# A nanobody against a Chloroflexota translation elongation factor-like protein

The starting design was a nanobody modelled with all three binding loops against a translation elongation factor-like protein from Chloroflexota.

Target sequence: MSEVEIGKVTDFFAKPVVAGIQLSSALRIGDKIHVKGNSTDMELTVKSMQIERVSVTEGKPGDIVGVEVPDRVRRGDKVYRITEGP

Starting nanobody: QVQLVESGGGLVQAGDSLRLSCAASGRTLLSYIFAWFRQAPGKEREFVAAISWFDGNTYYADSVRGRFTISKDNAKNTVNLRMNSLKSEDTAIYYCAAYRARGVKGKFGAEHADYWGQGTQVTVSS

In silico complex, binder last:
């Protein structure tokens, strides 16, 4: 497995449980991501993504996207895309 | 907070199948990864399998891959372990455990589990 940094957490919303992520690389529904910070170490498959509360299937570098997450994340947590090996 | 209750253990013969169930109760299960561990006499608890409630992703120890299947039942709030082709070395107390998906360091170390069940005995005889 390899991981490439693709963004950082800029916001968190509790209702629904959503991370706001500022992207530095493209992100798509179905990508596996790893969110890492001082108190955060979580992996998930992206199953929903929103830009300004509109569902999208892809986010581009520079976008701030909302991504449903299983639990709280912190502002400044780094977001990586996981590329599965063989 | 989460409470975990295992069931389904018993005495079986080598080659048999057995299904364990872990009833989970508590606030949102979506923020947890659920795991099975096992502990044979005189050994440390070892990871068996895990499933994320959020996205259904599964993880297996190499020793059980292809023989055991972890699954979840959203309607019953259970995490299930189907164990096929059982061997005598599968004899152990099986424990259900839960991890916050938010997690800190390492995957599925026993010392990092937030909640544990009481365990259910599985004995595989020849």
């Amino acid at each position: 497995m390899s991981e490439v940094e693709i963004g950082k957490v800029t916001d968190f919303f509790a209702k629904p449980v959503v991370a706001g992520i500022q992207l530095s690389s493209a992100l798509r529904i179905g990508d596996k991501i790893h969110v890492k910070g001082n108190s955060t170490d979580m992996e998930l498959t992206v199953k929903s993504m929103q830009i300004e509360r509109v569902s999208v299937t892809e986010g581009k570098p520079g976008d701030i996207v909302g991504v449903e997450v299983p639990d709280r994340v912190r502002r400044g947590d780094k977001v990586y895309r996981i590329t599965e090996g063989p | 907070q989460v409470q975990l209750v295992e069931s389904g253990g018993g005495l079986v013969q080598a080659g048999d199948s057995l299904r364990l169930s872990c009833a989970a109760s508590g606030r949102t299960l979506l923020s947890y990864i659920f795991a099975w561990f096992r502990q044979a006499p005189g050994k440390e608890r070892e990871f068996v399998a895990a499933i994320s409630w959020f996205d259904g992703n599964t993880y297996y120890a190499d020793s059980v891959r292809g023989r055991f299947t972890i699954s979840k039942d959203n309607a019953k709030n259970t995490v299930n372990l189907r164990m096929n082709s059982l061997k005598s070395e599968d004899t152990a107390i099986y424990y259900c455990a839960a991890y916050r998906a938010r997690g800190v360091k390492g995957k599925f170390g026993a010392e990092h589990a937030d909640y544990w069940g009481q365990g259910t005995q599985v004995t595989v005889s020849s």

Numbering is sequential along each chain, not an antibody scheme. In CDR1, Ser31 rested on target Asp71. In CDR2, Phe54 lay against target Leu44, Lys47, Glu68, Val69 and Pro70, while Asp55 and Asn57 hydrogen-bonded to target Thr45. In CDR3, Arg100 formed a salt bridge with target Asp71, and Arg102 and Gly103 paired backbones with target strand residue Asp41.

All structures and outcomes here were computed, not measured, and may not reflect real binding. Each mutant was made from the baseline, the best nanobody so far.

## F54W and R102Y

F54W enlarged the ring lying on target Leu44 and Pro70, and R102Y replaced an arginine hydrogen-bonded to target Ser39 and Arg72. Our model estimated that the pair greatly diminished binding. No reliable pose emerged, perhaps because the new rings fitted poorly.

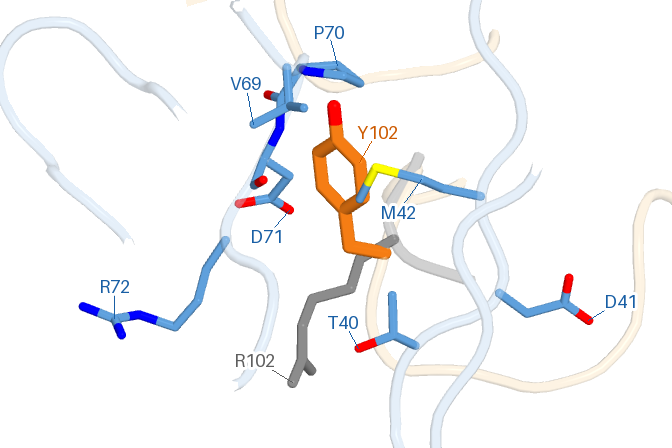
R102Y on the baseline pose near target Asp41, Met42 and Asp71, with the old side chain gray, the new orange and target residues blue. Each close-up shows one of several predicted models, with close polar atoms joined by dashes; the discussion ignores those that don't recur across predictions.

## S31Q and D55Y

S31Q lengthened the residue on target Asp71, and D55Y replaced an aspartate bonded to the backbone of target Thr45. The edits were predicted to make the binder far less sticky. Its placement became uncertain, and either larger side chain may have crowded the interface.

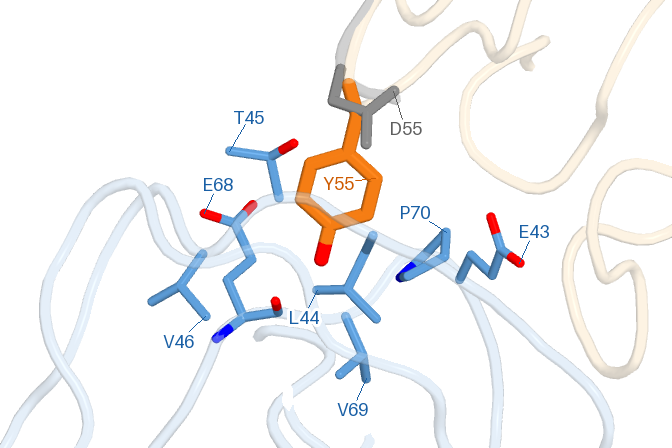
D55Y on the baseline pose near target Leu44 and Thr45.

## A101K and K105R

In CDR3, Ala101 sat against target Pro70, and Lys105 grazed target Asp41. The A101K/K105R mutant was predicted to be less able to bind. It had no dependable pose; a long, charged lysine possibly suited the nonpolar proline contact poorly.

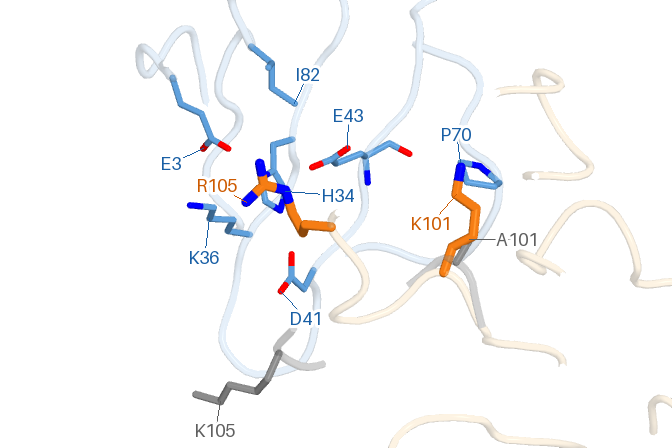
A101K and K105R on the baseline pose near target Asp41, Glu43 and Pro70.

## A101R and G106P

A101R changed the same contact with target Pro70, while G106P stiffened a CDR3 position that had no steady partner. The computed bottom line was much poorer binding. The model could not place this mutant, and either added bulk or a constrained backbone could have been responsible.

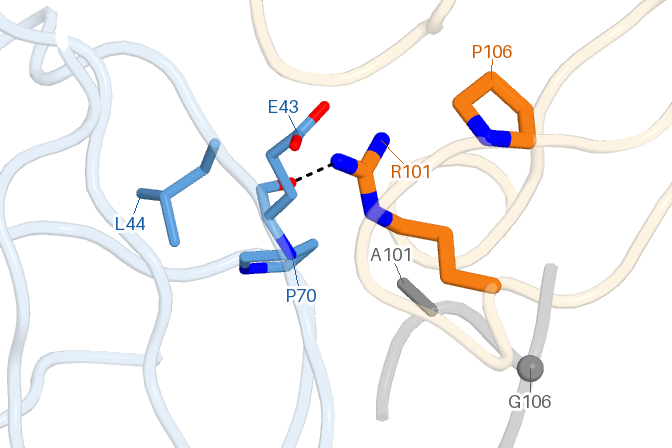
A101R and G106P near target Glu43, Leu44 and Pro70.

## F54L and K105W

F54L removed the aromatic ring from the patch around target Leu44, and K105W added one beside target Asp41. Binding was expected to fall far below the baseline. No trustworthy pose remained. Leucine may have covered the patch less fully, although tryptophan could also have interfered.

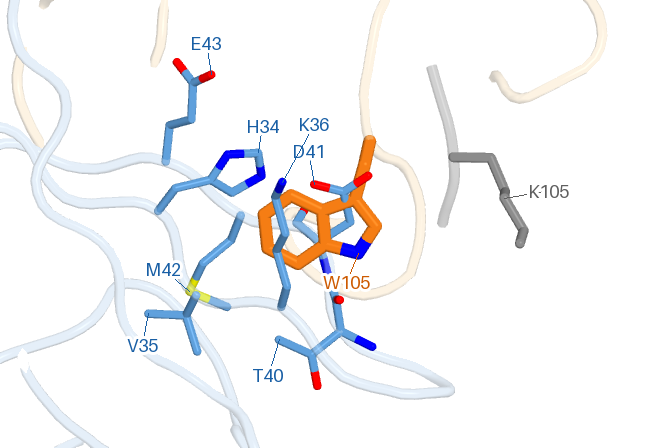
K105W on the baseline pose near target His34, Asp41 and Glu43.

## N57E and Y59I

In CDR2, Asn57 hydrogen-bonded to target Thr45, and Tyr59 brushed target Lys32 and Glu43. Our model estimated that N57E with Y59I sharply reduced binding. New contacts were unresolved, but an added negative charge near target Glu43 may have been unfavorable.

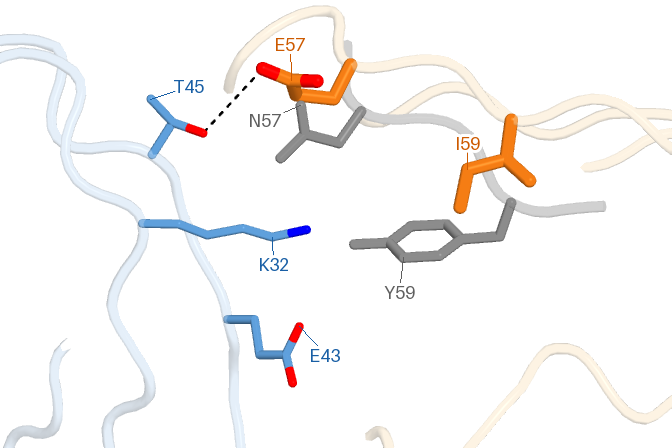
N57E and Y59I near target Lys32, Glu43 and Thr45.

## D55L and R102Y

D55L replaced a hydrogen-bond partner of target Thr45, and R102Y one of target Ser39 and Arg72. In the prediction, the binder became less sticky. It lacked a clear pose, plausibly because leucine's side chain cannot hydrogen-bond and tyrosine cannot match arginine's array of donors.

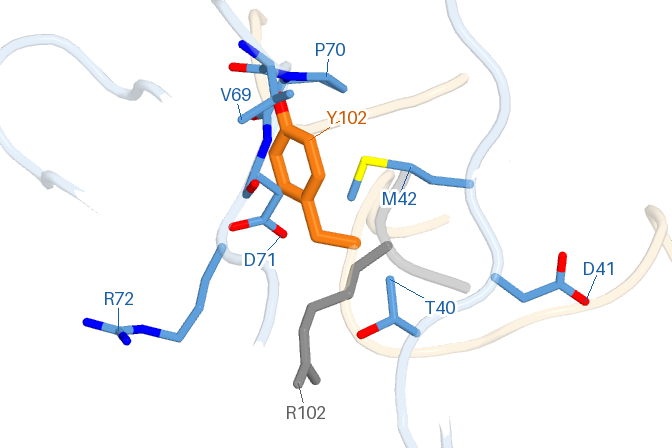
R102Y on the baseline pose near target Asp41, Asp71 and Arg72.

## A101V and V104I

A101V and V104I modestly enlarged CDR3 residues that, respectively, rested on target Pro70 and skimmed target Asp41. The mutant was predicted to be about as able to bind, so the baseline stayed. Val101 reached target Met42 as well as Pro70, binder Ser31 bonded to that proline's backbone, and Ile104 remained peripheral. The extra contacts apparently added little.

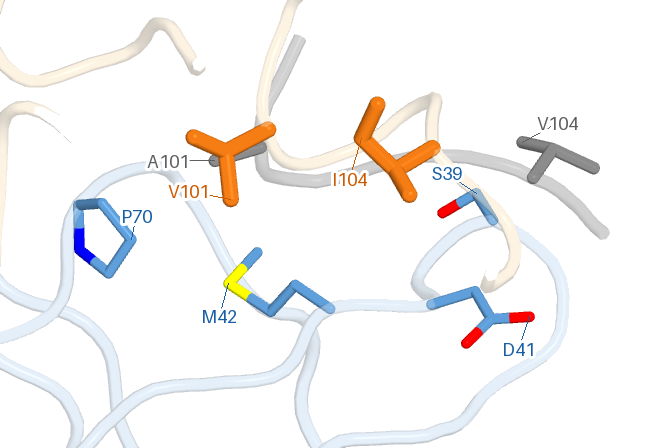
A101V and V104I near target Asp41, Met42 and Pro70.

## K105H and G106R

K105H replaced the lysine grazing target Asp41, and G106R gave the unengaged glycine a long, positive side chain. The predicted result was improved binding, and this mutant became the baseline.

His105 hydrogen-bonded to target His34 and Glu43, and binder Tyr59 also bonded to that glutamate. Arg106 lay against target Met1 and formed salt bridges with target Glu43 and Glu84. This wider polar network probably outweighed repulsion from nearby target Lys32.

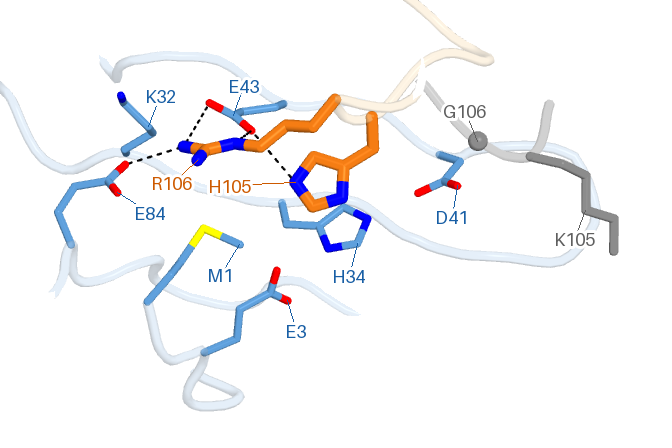
K105H and G106R near target His34, Glu43 and Glu84, with the old binder laid onto the new pose.

## F54L and V104I

F54L again trimmed the residue on the target's Leu44 patch, while V104I enlarged a valine now paired with the backbone of target Asp41. Binding was expected to drop steeply, and no pose was convincing. Because V104I had been tolerated earlier, losing the ring was the likelier cause.

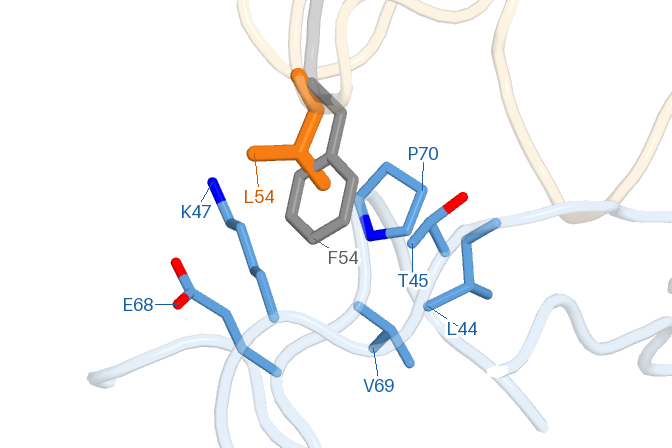
F54L on the baseline pose near target Leu44, Val69 and Pro70.

## F54R and A101Y

F54R and A101Y changed residues that both touched target Pro70, adding charge and bulk respectively. Our model estimated a large loss of binding. The complex was poorly defined; arginine likely suited the largely nonpolar contact badly, and tyrosine may have lacked room.

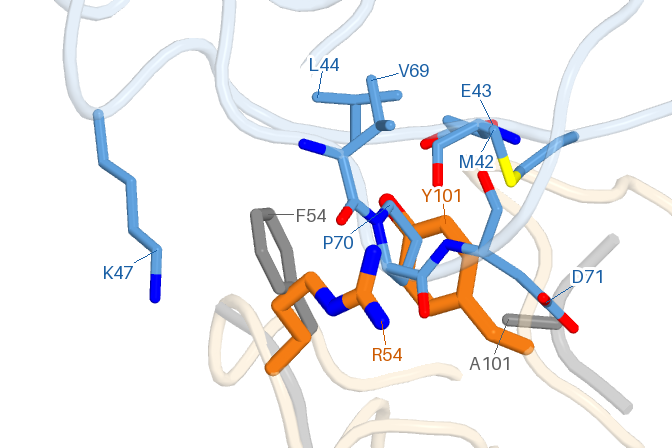
F54R and A101Y on the baseline pose near target Met42, Leu44 and Pro70.

## L30N and H105G

L30N altered a CDR1 residue that brushed target Pro70, and H105G removed the side chain bonded to target His34 and Glu43. The modelled binder became stickier, and both edits were kept.

Gly105 made a backbone-to-backbone hydrogen bond with target Asp41, and binder Arg102 settled against target Met42. Glycine's flexibility may have helped the loop pair with the strand, though its effect was not separated from that of Asn30, which stayed at the margin.

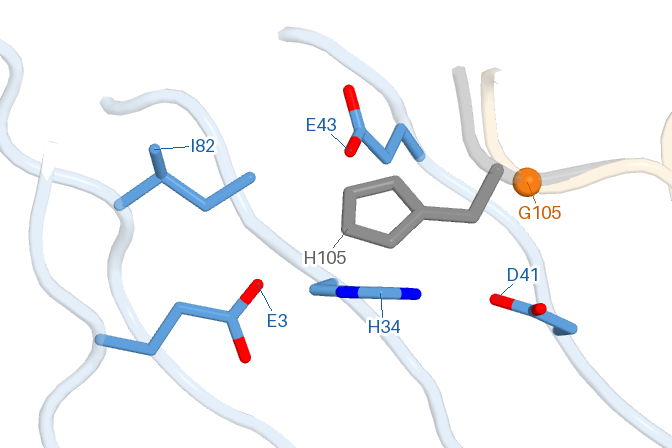
H105G near target His34, Asp41 and Glu43.

## S31P and V104I

Ser31 leaned on target Asp71, and Val104 paired backbones with target Asp41. The S31P/V104I mutant was predicted to be better able to bind and became the baseline.

Both contacts persisted, while binder Ala101 and Arg102 lost packing against target Pro70 and Met42, respectively. The contacts therefore did not explain the gain. Proline may have steadied CDR1, but neither edit was tested alone.

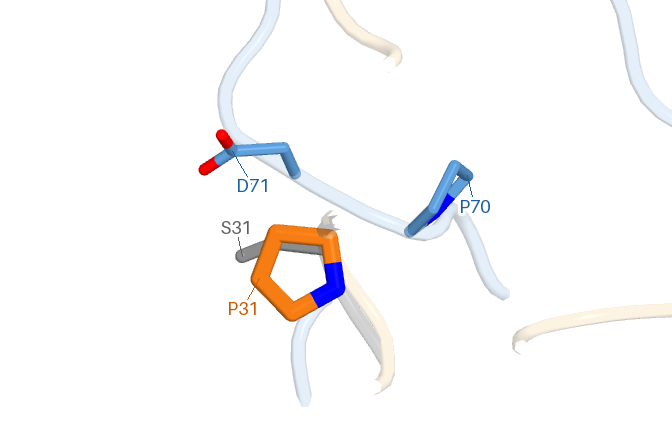
S31P near target Pro70 and Asp71.

## A101P and G105R

A101P replaced an alanine now only skimming target Asp41 and Met42, and G105R replaced the glycine bonded to target Asp41. The computed verdict was much poorer binding.

Arg105 gained salt bridges to target Glu3 and Glu43, while Pro101 hardly made contact. However, binder Arg102 and Ile104 lost their backbone bonds to target Asp41, and Arg102 its bond to target Ser39. Strand pairing apparently mattered more than extra charge pairs.

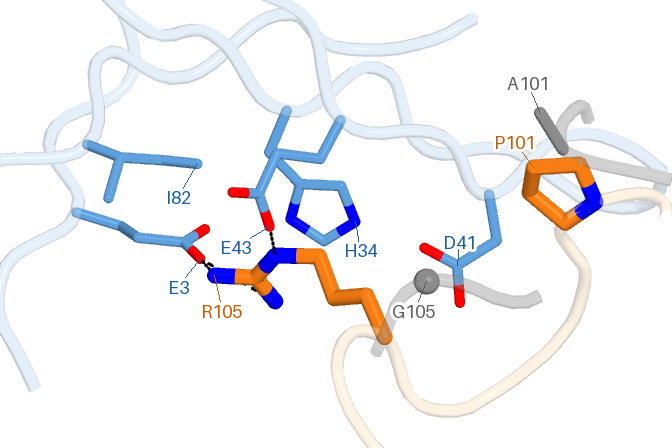
A101P and G105R near target Glu3, Asp41 and Glu43.

## F54T and R106N

F54T shrank the residue covering target Leu44, and R106N neutralized the partner of target Glu43 and Glu84. Binding was expected to decrease greatly from the baseline. No credible pose was found, plausibly because nonpolar packing and salt bridges were sacrificed together.

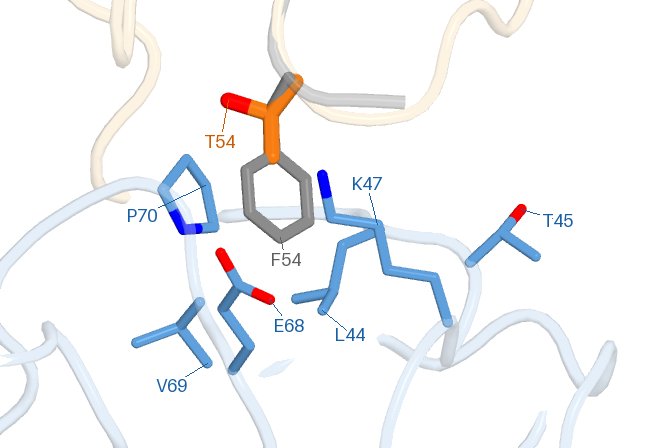
F54T on the baseline pose near target Leu44, Lys47 and Pro70.

## F54L and G105N

F54L revisited the target's Leu44 patch, while G105N added a side chain where the loop paired with target Asp41. Our model estimated that binding weakened severely, leaving the pose uncertain. Every mutant carrying Leu54 had fared similarly, suggesting that hydrophobicity alone could not replace phenylalanine's flat ring.

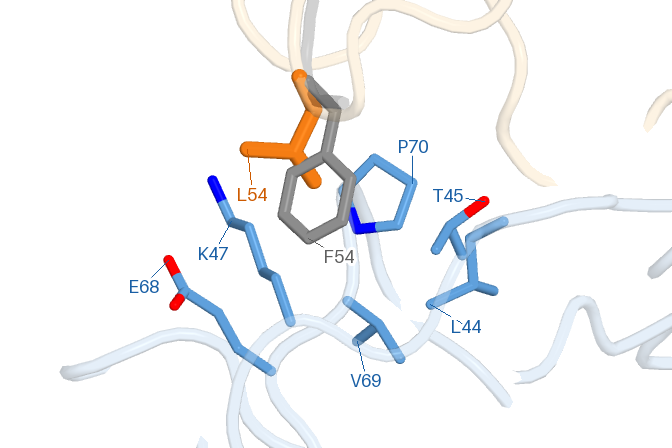
F54L on the baseline pose near target Leu44, Glu68 and Val69.

## D55H and R106H

D55H and R106H put histidines at the hydrogen bond to target Thr45 and the salt bridges to target Glu43 and Glu84. The binder was predicted to be far less sticky. Its contacts could not be assigned, but histidine, shorter and mostly neutral, was probably a poor substitute for arginine.

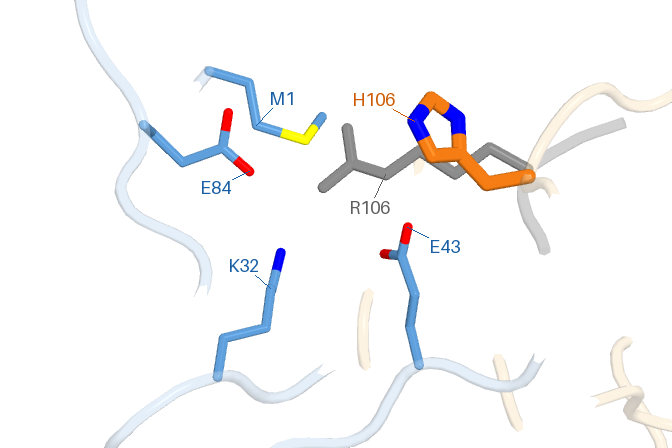
R106H on the baseline pose near target Met1, Lys32, Glu43 and Glu84.

## N30Y and D55S

N30Y enlarged the residue brushing target Pro70, and D55S shortened the one bonded to target Thr45. The mutant was modelled as much less able to bind. It had no settled pose; serine may have fallen short of the target backbone, or tyrosine may have crowded the edge.

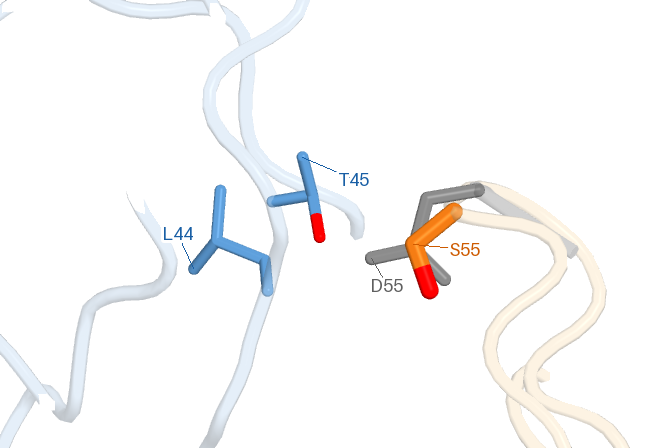
D55S on the baseline pose near target Leu44 and Thr45.

## G103S and G105K

Gly103 lightly touched target Asp41, and Gly105 bonded to its backbone. The prediction for G103S with G105K came down to poorer binding.

Ser103 stayed marginal and Lys105 found no lasting partner. Binder Arg102 gained a bond to the backbone of target Ser39, but Arg106 lost its salt bridge to target Glu84. Replacing the glycines probably shifted the loop.

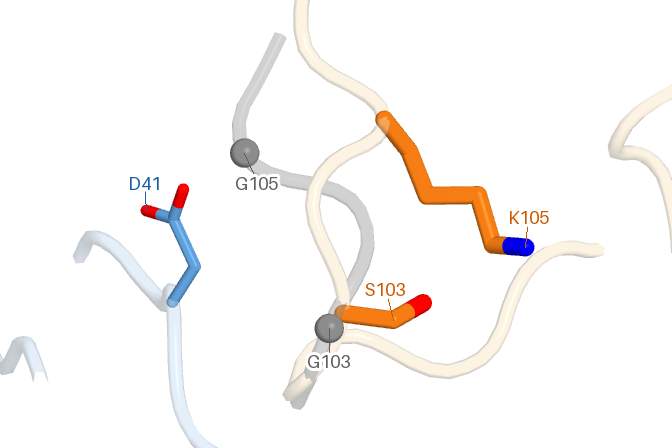
G103S and G105K near target Asp41, with the old binder laid onto the new pose.

## The design carrying L30N, S31P, V104I, K105G and G106R

The overall best was the baseline established by S31P and V104I. It was predicted to bind far better than the start, with a confidently modelled interface.

Final nanobody: QVQLVESGGGLVQAGDSLRLSCAASGRTLNPYIFAWFRQAPGKEREFVAAISWFDGNTYYADSVRGRFTISKDNAKNTVNLRMNSLKSEDTAIYYCAAYRARGIGRKFGAEHADYWGQGTQVTVSS

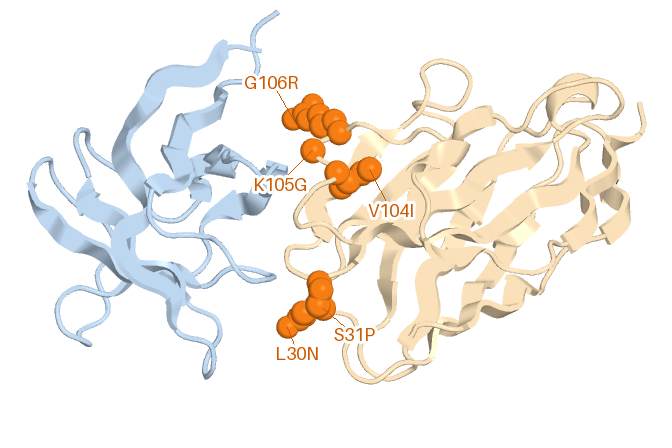
The final complex, with the target pale blue, the binder pale orange and side chains that differ from the start as orange spheres.

## What this target wanted from a binder

In CDR2, the predictions favored phenylalanine at 54 on the patch around target Leu44 and Pro70, with short, polar Asp55 and Asn57 bonding to target Thr45. At target Asp71, the best design used compact Pro31 for packing and positive Arg100 for a salt bridge.

In CDR3, they favored backbone pairing with target Asp41 through Arg102, Ile104 and flexible Gly105. Positive side chains flanked this pairing: Arg102 bonded to target Ser39, Arg106 bridged target Glu43 and Glu84, and Lys107 paired with target Asp41.

The predictions disfavored mutants that replaced Phe54, Asp55, Asn57, Arg102 or Arg106, put large residues or proline at 101, or gave Gly105 a side chain again. Because edits always came in pairs, these preferences remained inferences. Most broadly, the model favored new salt bridges when they left the backbone pairing intact.